# Side-chain requirements for a minibinder against a phage DprA-like protein

A tryptophan on a helix is the landmark of this site on DprA-like DNA processing chain A from unclassified Caudoviricetes. Around it lie arginine-rich loops, one carrying a second tryptophan. All structures were computed, and each change in binding described here was a prediction, never a measurement.

Target sequence, possibly a single domain: MTAQLAETPVGFDLNQPFYRVIVTGSRDWLEAPSVWRPLDALLQHYGRIAVVHGLCPDGADAHAETWLQRNAGPRVRPGRFPADWPRYKGRAGFIRNGVMVRSGADLVLAFANPCSRRRPWCPPGKHPSHGTADCVAQAREAGIPIKFSPEGMSW

Starting 67-residue minibinder: MKKLTDDEIEEELDKIMDKVIEVALENGLSKEEIKKLYDEILDEFDYKKFSSKTYLSRAYKYIKKNQ

Co-folded model of the target and the binder:
Amino acid sequence: MTAQLAETPVGFDLNQPFYRVIVTGSRDWLEAPSVWRPLDALLQHYGRIAVVHGLCPDGADAHAETWLQRNAGPRVRPGRFPADWPRYKGRAGFIRNGVMVRSGADLVLAFANPCSRRRPWCPPGKHPSHGTADCVAQAREAGIPIKFSPEGMSW
Amino acid sequence: MKKLTDDEIEEELDKIMDKVIEVALENGLSKEEIKKLYDEILDEFDYKKFSSKTYLSRAYKYIKKNQ
């Protein structure tokens, strides 16, 4: 089994290949169908997909979770990565994003609204919410392709 | 006591940080000093004790040390 990893696409197990997608996005992302449509398309195209998200109760994560529950079955695998606030304090979300990215993925789908919370070190102009920006940045560092929802921000 | 959701914890942390940063800017701290204070609060944040008075007190102590 493990001898096949050097030849497998995107780190998937050759015996149980799932196309692995991370959903990341703003907790104020209201439009659930914008999350569901690309997940439907991936499932139809690849036949077996794993949908990975940060288990936030609102926004893109919540919509991905609803999709997982509606599409539950042998062709769909959830990957749920909650933040560990007791252990990592205020960095819990950023650390969870890192764990999620390091678990591996073929694609990140990003559903980003603009950040409304300025910090002195924010870049000038419009910028994405910090949690989504962090997840995208870590995915890029890991070499995972990003697809931004056309209804949201891209960068 | 009701268990807070991740979103509620994040919102409370963000509100505390808004106030801390406001105070730090009013007292003339540089962007670098404010980032250091922000990082210290991230490392110390306890969602069970997210009183803004506690973290504002830490901000004023930090400001005094850097004056």

Each round made substitutions in the best binder so far, termed the reference, and was compared with it.

## The helices and loop facing Trp85 and Trp121

Round 1 tested Glu10Arg + Phe45Asn. Binder Glu10 had formed a salt bridge with target Arg27 and lain against target Trp85, while Phe45 had rested on target Trp85 and Gly90. Predicted affinity decreased sharply, and no reliable pose emerged. Charge repulsion from Arg27 or loss of the aromatic ring could have been responsible.

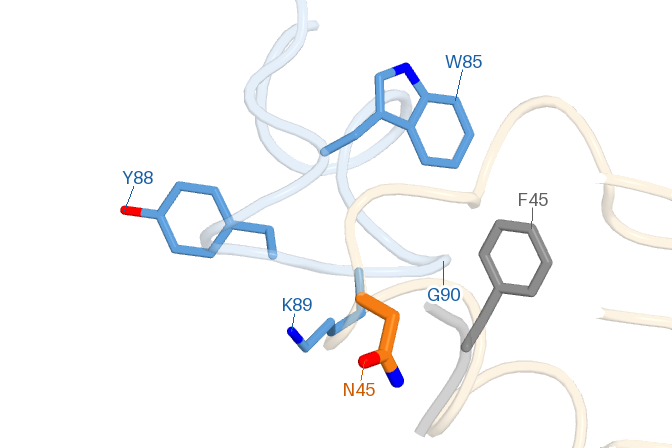
Phe45Asn overlaid on the earlier pose near target Trp85, Lys89 and Gly90, with the old side chain gray, the new one orange and target residues blue. Only one of the repeated predictions is pictured each time, with dashes for its possible hydrogen bonds; the discussion ignores those that don't recur across predictions.

In round 2, Asp7Tyr + Tyr38Ile replaced an aspartate that touched target Arg27, Pro57 and the Asp58 backbone, and a tyrosine lying on target Trp121. The pair lowered predicted affinity. Tyr7 retained only Arg27, Ile38 scarcely reached Trp121, and binder Leu13 left Trp85, so thinner contact at either end may have contributed.

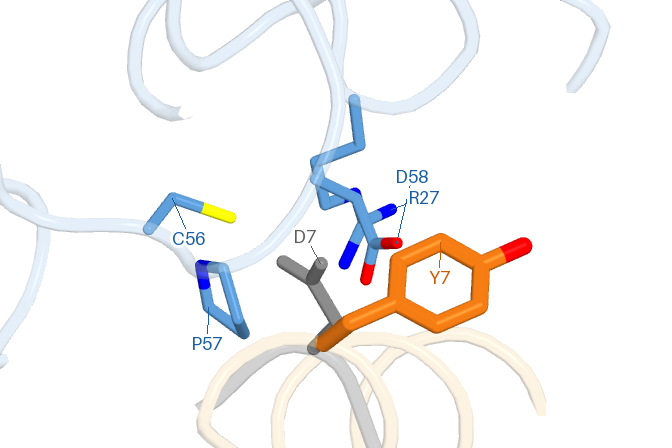
Asp7Tyr beside target Arg27, Pro57 and Asp58.

Round 3 introduced Ile9Tyr + Asp18Trp. Ile9 had leaned on target Trp85, and Asp18 had paired with target Arg117 and Arg119. Predicted affinity fell steeply, leaving no credible complex. Added bulk and the loss of a complementary charge were both plausible causes.

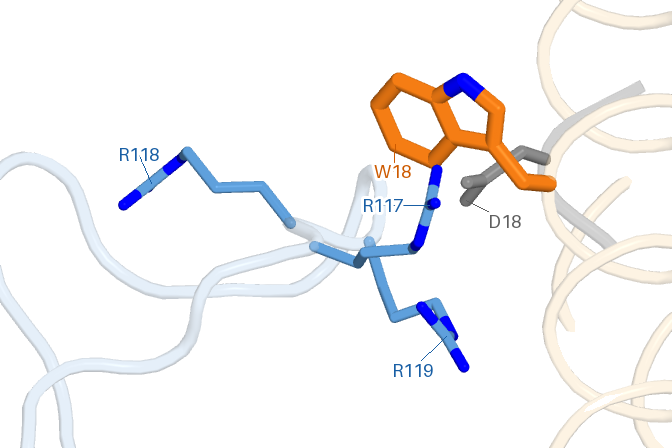
Asp18Trp near target Arg117 and Arg119.

Lys15Ala + Ile34Trp followed in round 4, where Lys15 had grazed target Arg117 and Ile34 had sat against target Pro120. A large decrease in predicted affinity resulted, and the binder could not be placed with confidence. The indole may have been too big for the space beside the proline, although it was not tested alone.

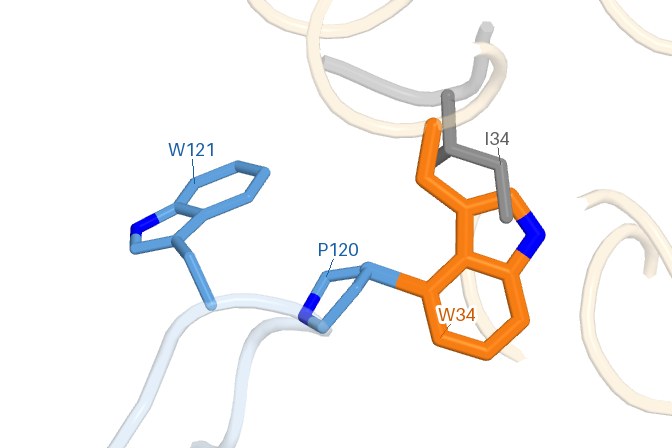
Ile34Trp next to target Pro120 and Trp121.

## The first helix and the target's arginines

Round 5 combined Glu11Asp + Lys15Glu. Glu11 had bridged target Arg27 and Arg117, the latter also brushed by Lys15. Predicted affinity increased, and this variant became the reference. Asp11 kept the Arg27 bridge, while Glu15 made no lasting contact. Binder Asp7 and Asp46 gained salt bridges to target Arg27 and Lys89, respectively, although some proline contacts disappeared. A more negative helix probably suited the basic surface, but the substitutions could not be credited separately.

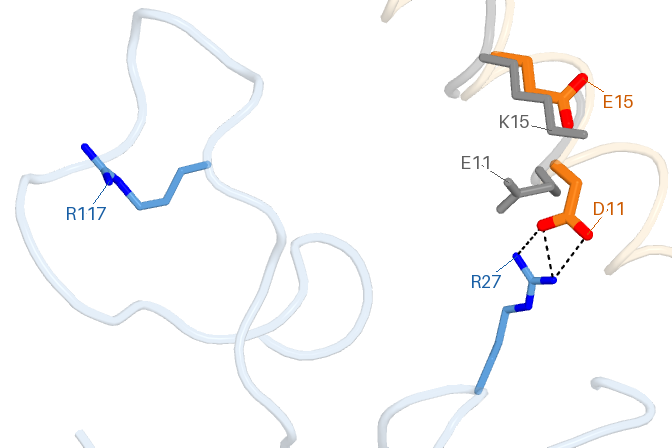
Glu11Asp + Lys15Glu with target Arg27 and Arg117.

Met17 had only skimmed target Arg119, whereas Ile21 had fitted against Arg119 and Pro120. Round 6 changed both, as Met17Asp + Ile21Tyr. Predicted affinity dropped heavily, with no dependable pose. A charge at a hydrophobic position may have disturbed the binder, or the tyrosine may have crowded the target loop.

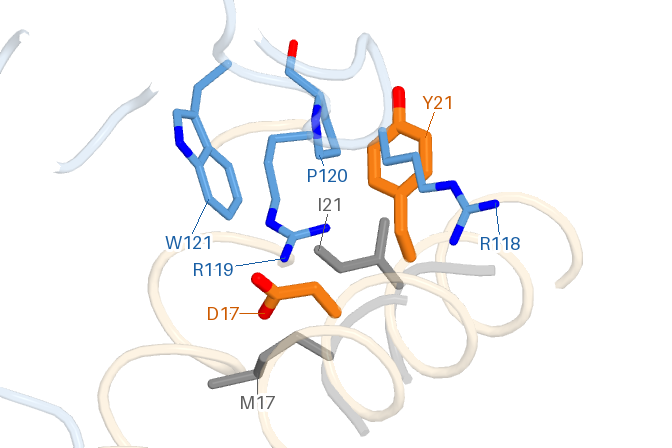
Met17Asp + Ile21Tyr overlaid on the earlier pose near target Arg119 and Pro120.

Round 7 made the single substitution Asp6Tyr, at a residue hydrogen-bonded to target Trp85. The decrease in predicted affinity was large. Tyr6 lay against target Ala83 and Trp85 without that bond, and the binder lost its Asp7 hydrogen bond to Asp58 and its Asp46 bridge to Lys89. Ring packing apparently could not replace these polar interactions.

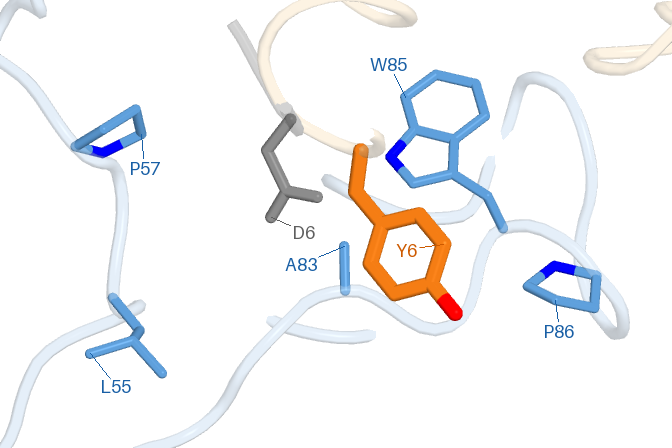
Asp6Tyr beside target Ala83 and Trp85.

For round 8, Asp18Asn + Phe45Leu altered the binder's salt bridge to target Arg119 and its ring on target Trp85 and Gly90. Predicted affinity was much lower, and the pose became uncertain. Both replacements were conservative, suggesting that the charge, the aromatic face or both mattered.

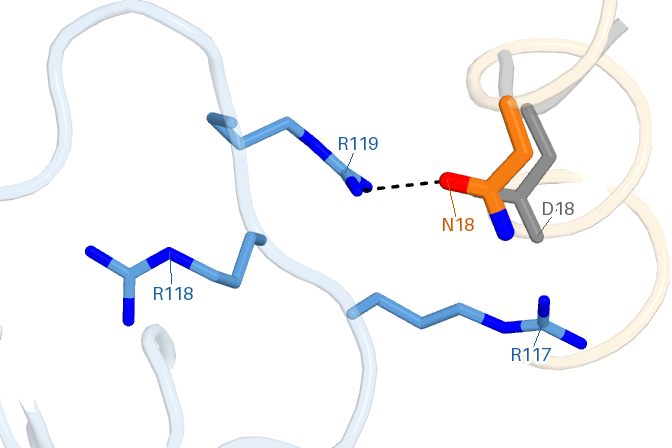
Asp18Asn near target Arg117 and Arg119.

Round 9 examined Asp7Ser. The aspartate had paired with target Arg27, touched Pro57 and hydrogen-bonded to the backbone of Asp58, close to that residue's like charge. Predicted affinity was essentially unchanged, so the reference stood. Ser7 kept a backbone hydrogen bond to Arg27 and bonded to Asp58, while binder Asp14 gained a bridge to Arg27. Relief of repulsion may have balanced the charge pair given up.

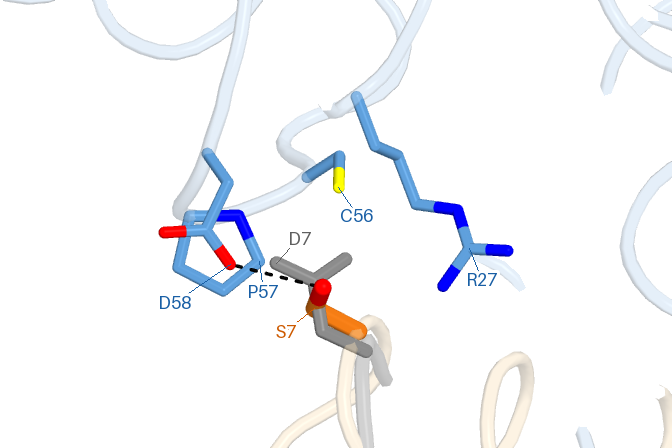
Asp7Ser among target Arg27, Pro57 and Asp58.

Asp18Trp + Lys35Phe, in round 10, replaced the acid paired with target Arg119 and a lysine lying along target Trp121. Predicted affinity decreased greatly, and no convincing pose was found. Loss of the salt bridge was again a candidate, though the phenylalanine may also have fitted poorly.

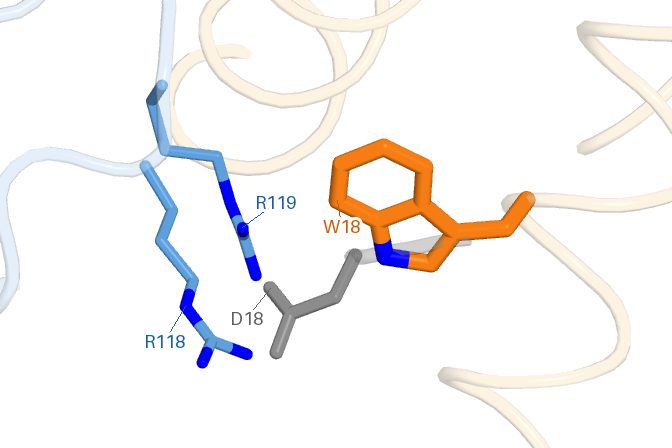
Asp18Trp overlaid on the earlier pose by target Arg118 and Arg119.

Round 11 applied Asp18Tyr + Asp46Glu to the partners of target Arg119 and Lys89, respectively. Here too predicted affinity fell far, without a trustworthy pose. Because Glu46 preserved its charge, suspicion rested more on position 18, although that position was never varied alone.

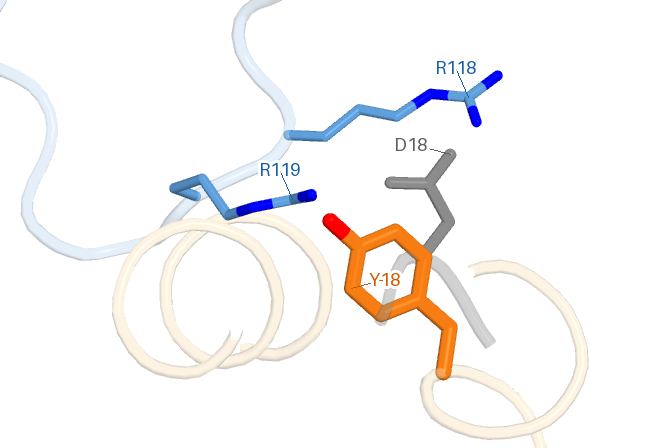
Asp18Tyr overlaid on the earlier pose by target Arg118 and Arg119.

Round 12 tested Asp7Ser + Glu10Gln. Both acids had formed salt bridges with target Arg27, with Asp7 also near target Asp58 and Glu10 against target Trp85. Predicted affinity rose, and the pair was carried forward. Ser7 hydrogen-bonded to Arg27 and Asp58, and Gln10 still lay against Arg27 and Trp85. Binder Asp14 exchanged Arg119 for Arg27, and the Asp6 bond to Trp85 lapsed. Since Asp7Ser alone had made no difference, the gain probably came from Gln10, alone or with the serine. It may have eased the crowding of acids around Arg27 while preserving shape.

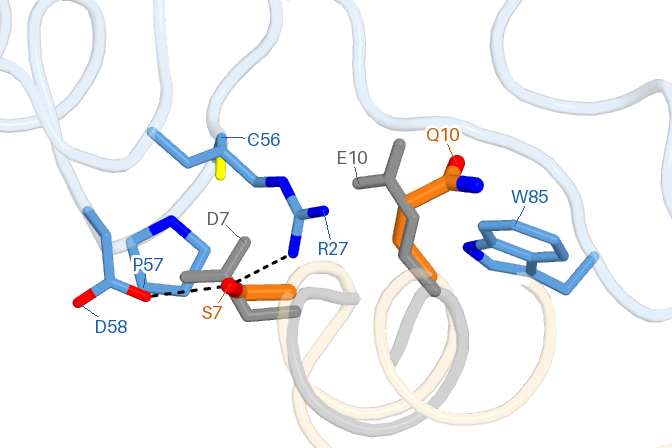
Asp7Ser + Glu10Gln with target Arg27, Asp58 and Trp85.

## The contacts around Gly90 and Pro57

Round 13 introduced Leu42Ala. The leucine had covered target Gly90 and Arg91 and shared a backbone hydrogen bond with Gly90. Predicted affinity decreased. Ala42 kept its Gly90 contacts but no longer reached Arg91, and binder Asp39 lost both its hydrogen bond and its salt bridge to that arginine. The leucine thus seemed to hold Arg91 in place for its neighbor.

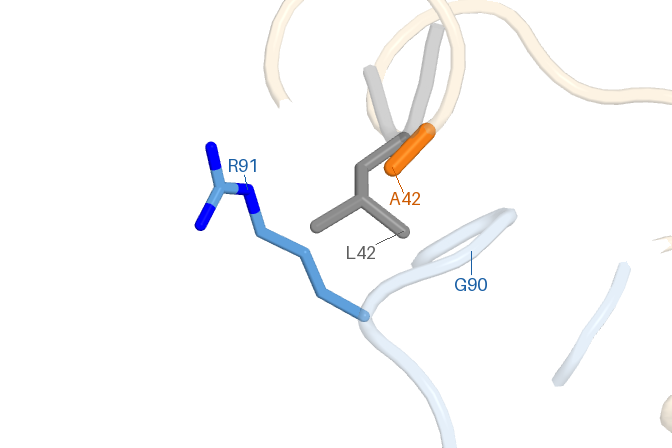
Leu42Ala against target Gly90 and Arg91.

In round 14, Gln10Tyr + Phe45Met changed two residues resting on target Trp85, the first also touching Arg27 and the second Gly90. The variant showed a large decrease in predicted affinity. Tyr10 added a hydrogen bond to target Arg96, but Met45 left Trp85, as did binder Leu13, and Ser7 lost its backbone bond to Arg27. The polar contacts gained apparently did not repay these losses.

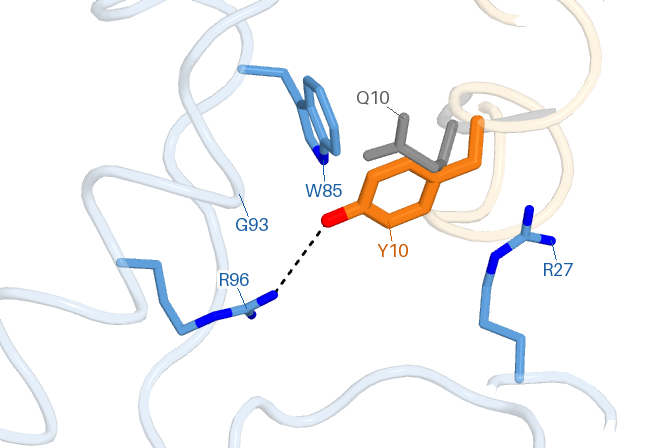
Gln10Tyr among target Arg27, Trp85 and Arg96.

Thr5Ile was the only substitution in round 15, at a binder loop residue touching target Pro57. Predicted affinity went down. Ile5 still met Pro57 and binder Asp6 regained its bond to Trp85, so the contacts did not explain the result. Threonine often caps the start of a helix through its hydroxyl, which isoleucine lacks.

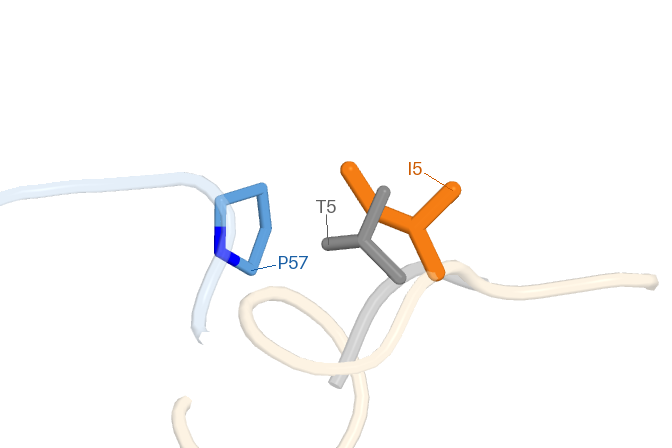
Thr5Ile beside target Pro57.

Round 16 paired Ser7Gln + Phe45Glu. The serine had hydrogen-bonded to target Arg27 and Asp58, and the phenylalanine had covered target Trp85 and Gly90. Predicted affinity decreased severely, and no pose could be trusted. Glutamine may have been too long for its niche, and glutamate was probably a poor substitute for a nonpolar ring.

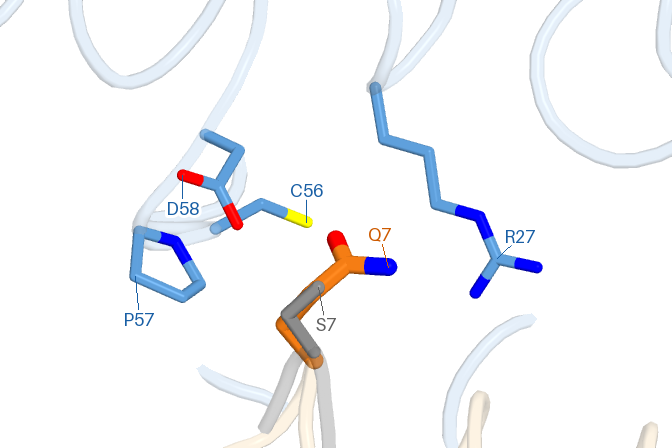
Ser7Gln near target Arg27, Pro57 and Asp58.

Lys35Arg + Phe45Met made up round 17, altering the binder's contact with target Trp121 and its ring on target Trp85 and Gly90. The outcome was a decrease in predicted affinity. Arg35 stayed on Trp121, whereas Met45 only brushed target Lys89 and Gly90. Binder Tyr47 gained contact with Trp85, but Leu13 lost it, as in round 14, making the methionine the likelier cause.

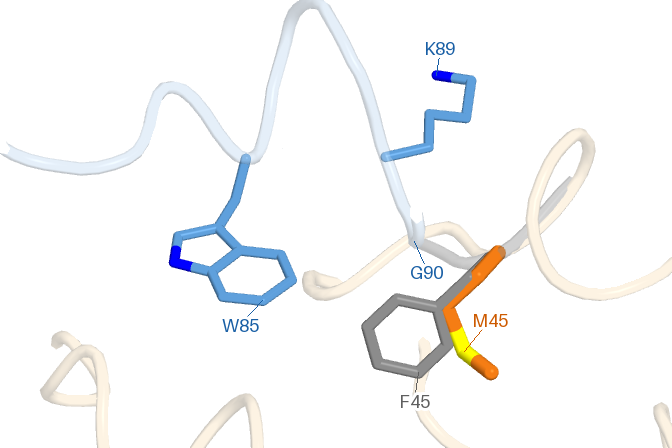
Phe45Met near target Trp85, Lys89 and Gly90.

Round 18 tested Thr5Asn at the residue adjoining target Pro57. Predicted affinity increased, and the variant became the reference. Asn5 touched Pro57 much as threonine had, leaving the gain unexplained by contacts. Asparagine is a good helix cap, however, so capping would fit both this result and that of Thr5Ile.

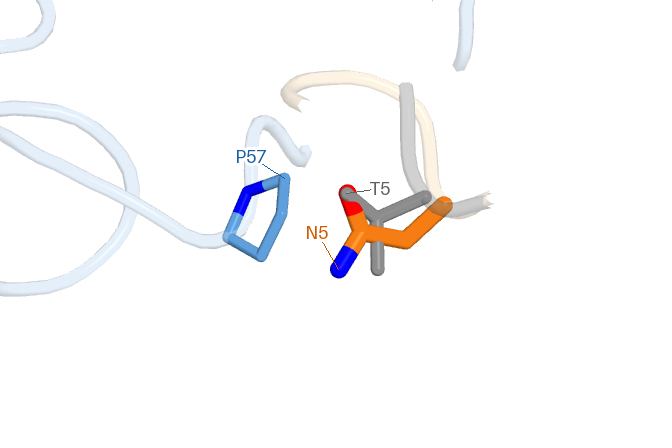
Thr5Asn beside target Pro57.

## The assembled interface

The best design carried Thr5Asn + Asp7Ser + Glu10Gln + Glu11Asp + Lys15Glu. Its predicted affinity was far above that of the starting binder, and its interface was modelled with confidence.

Final sequence: MKKLNDSEIQDELDEIMDKVIEVALENGLSKEEIKKLYDEILDEFDYKKFSSKTYLSRAYKYIKKNQ

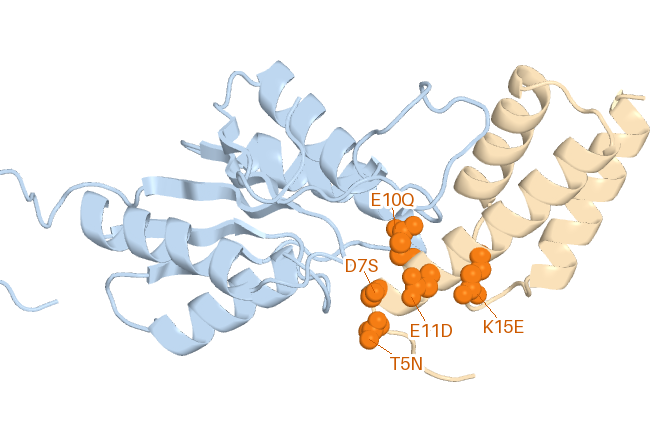
The final complex, with the target pale blue, the binder pale orange and side chains that differ from the start as orange spheres.

## What the target wants from a binder

Around target Trp85 and Gly90, the predictions favored a snug cover of binder Ile9, Leu13, Leu42 and Phe45, edged by a hydrogen bond from Asp6. At target Arg27 they favored acids at binder positions 11 and 14, with a neutral glutamine at 10 and a small residue such as serine at 7. A polar residue able to cap the helix, best of all asparagine, suited position 5.

The other basic residues of the target were met by binder acids: Asp18 at Arg117 and Arg119, Asp39 and Asp43 at Arg91, and Asp46 at Lys89. Binder Ile21, Lys31, Ile34, Lys35 and Tyr38 enclosed target Pro120 and Trp121.

The predictions argued against tyrosine at 6, isoleucine at 5 and alanine at 42. Every variant that replaced Asp18 or Phe45, or introduced an aromatic ring, also lost predicted affinity, although most of that evidence came from paired substitutions. Overall, the predictions favored keeping the existing hydrophobic contacts and adjusting the polar residues of the first helix.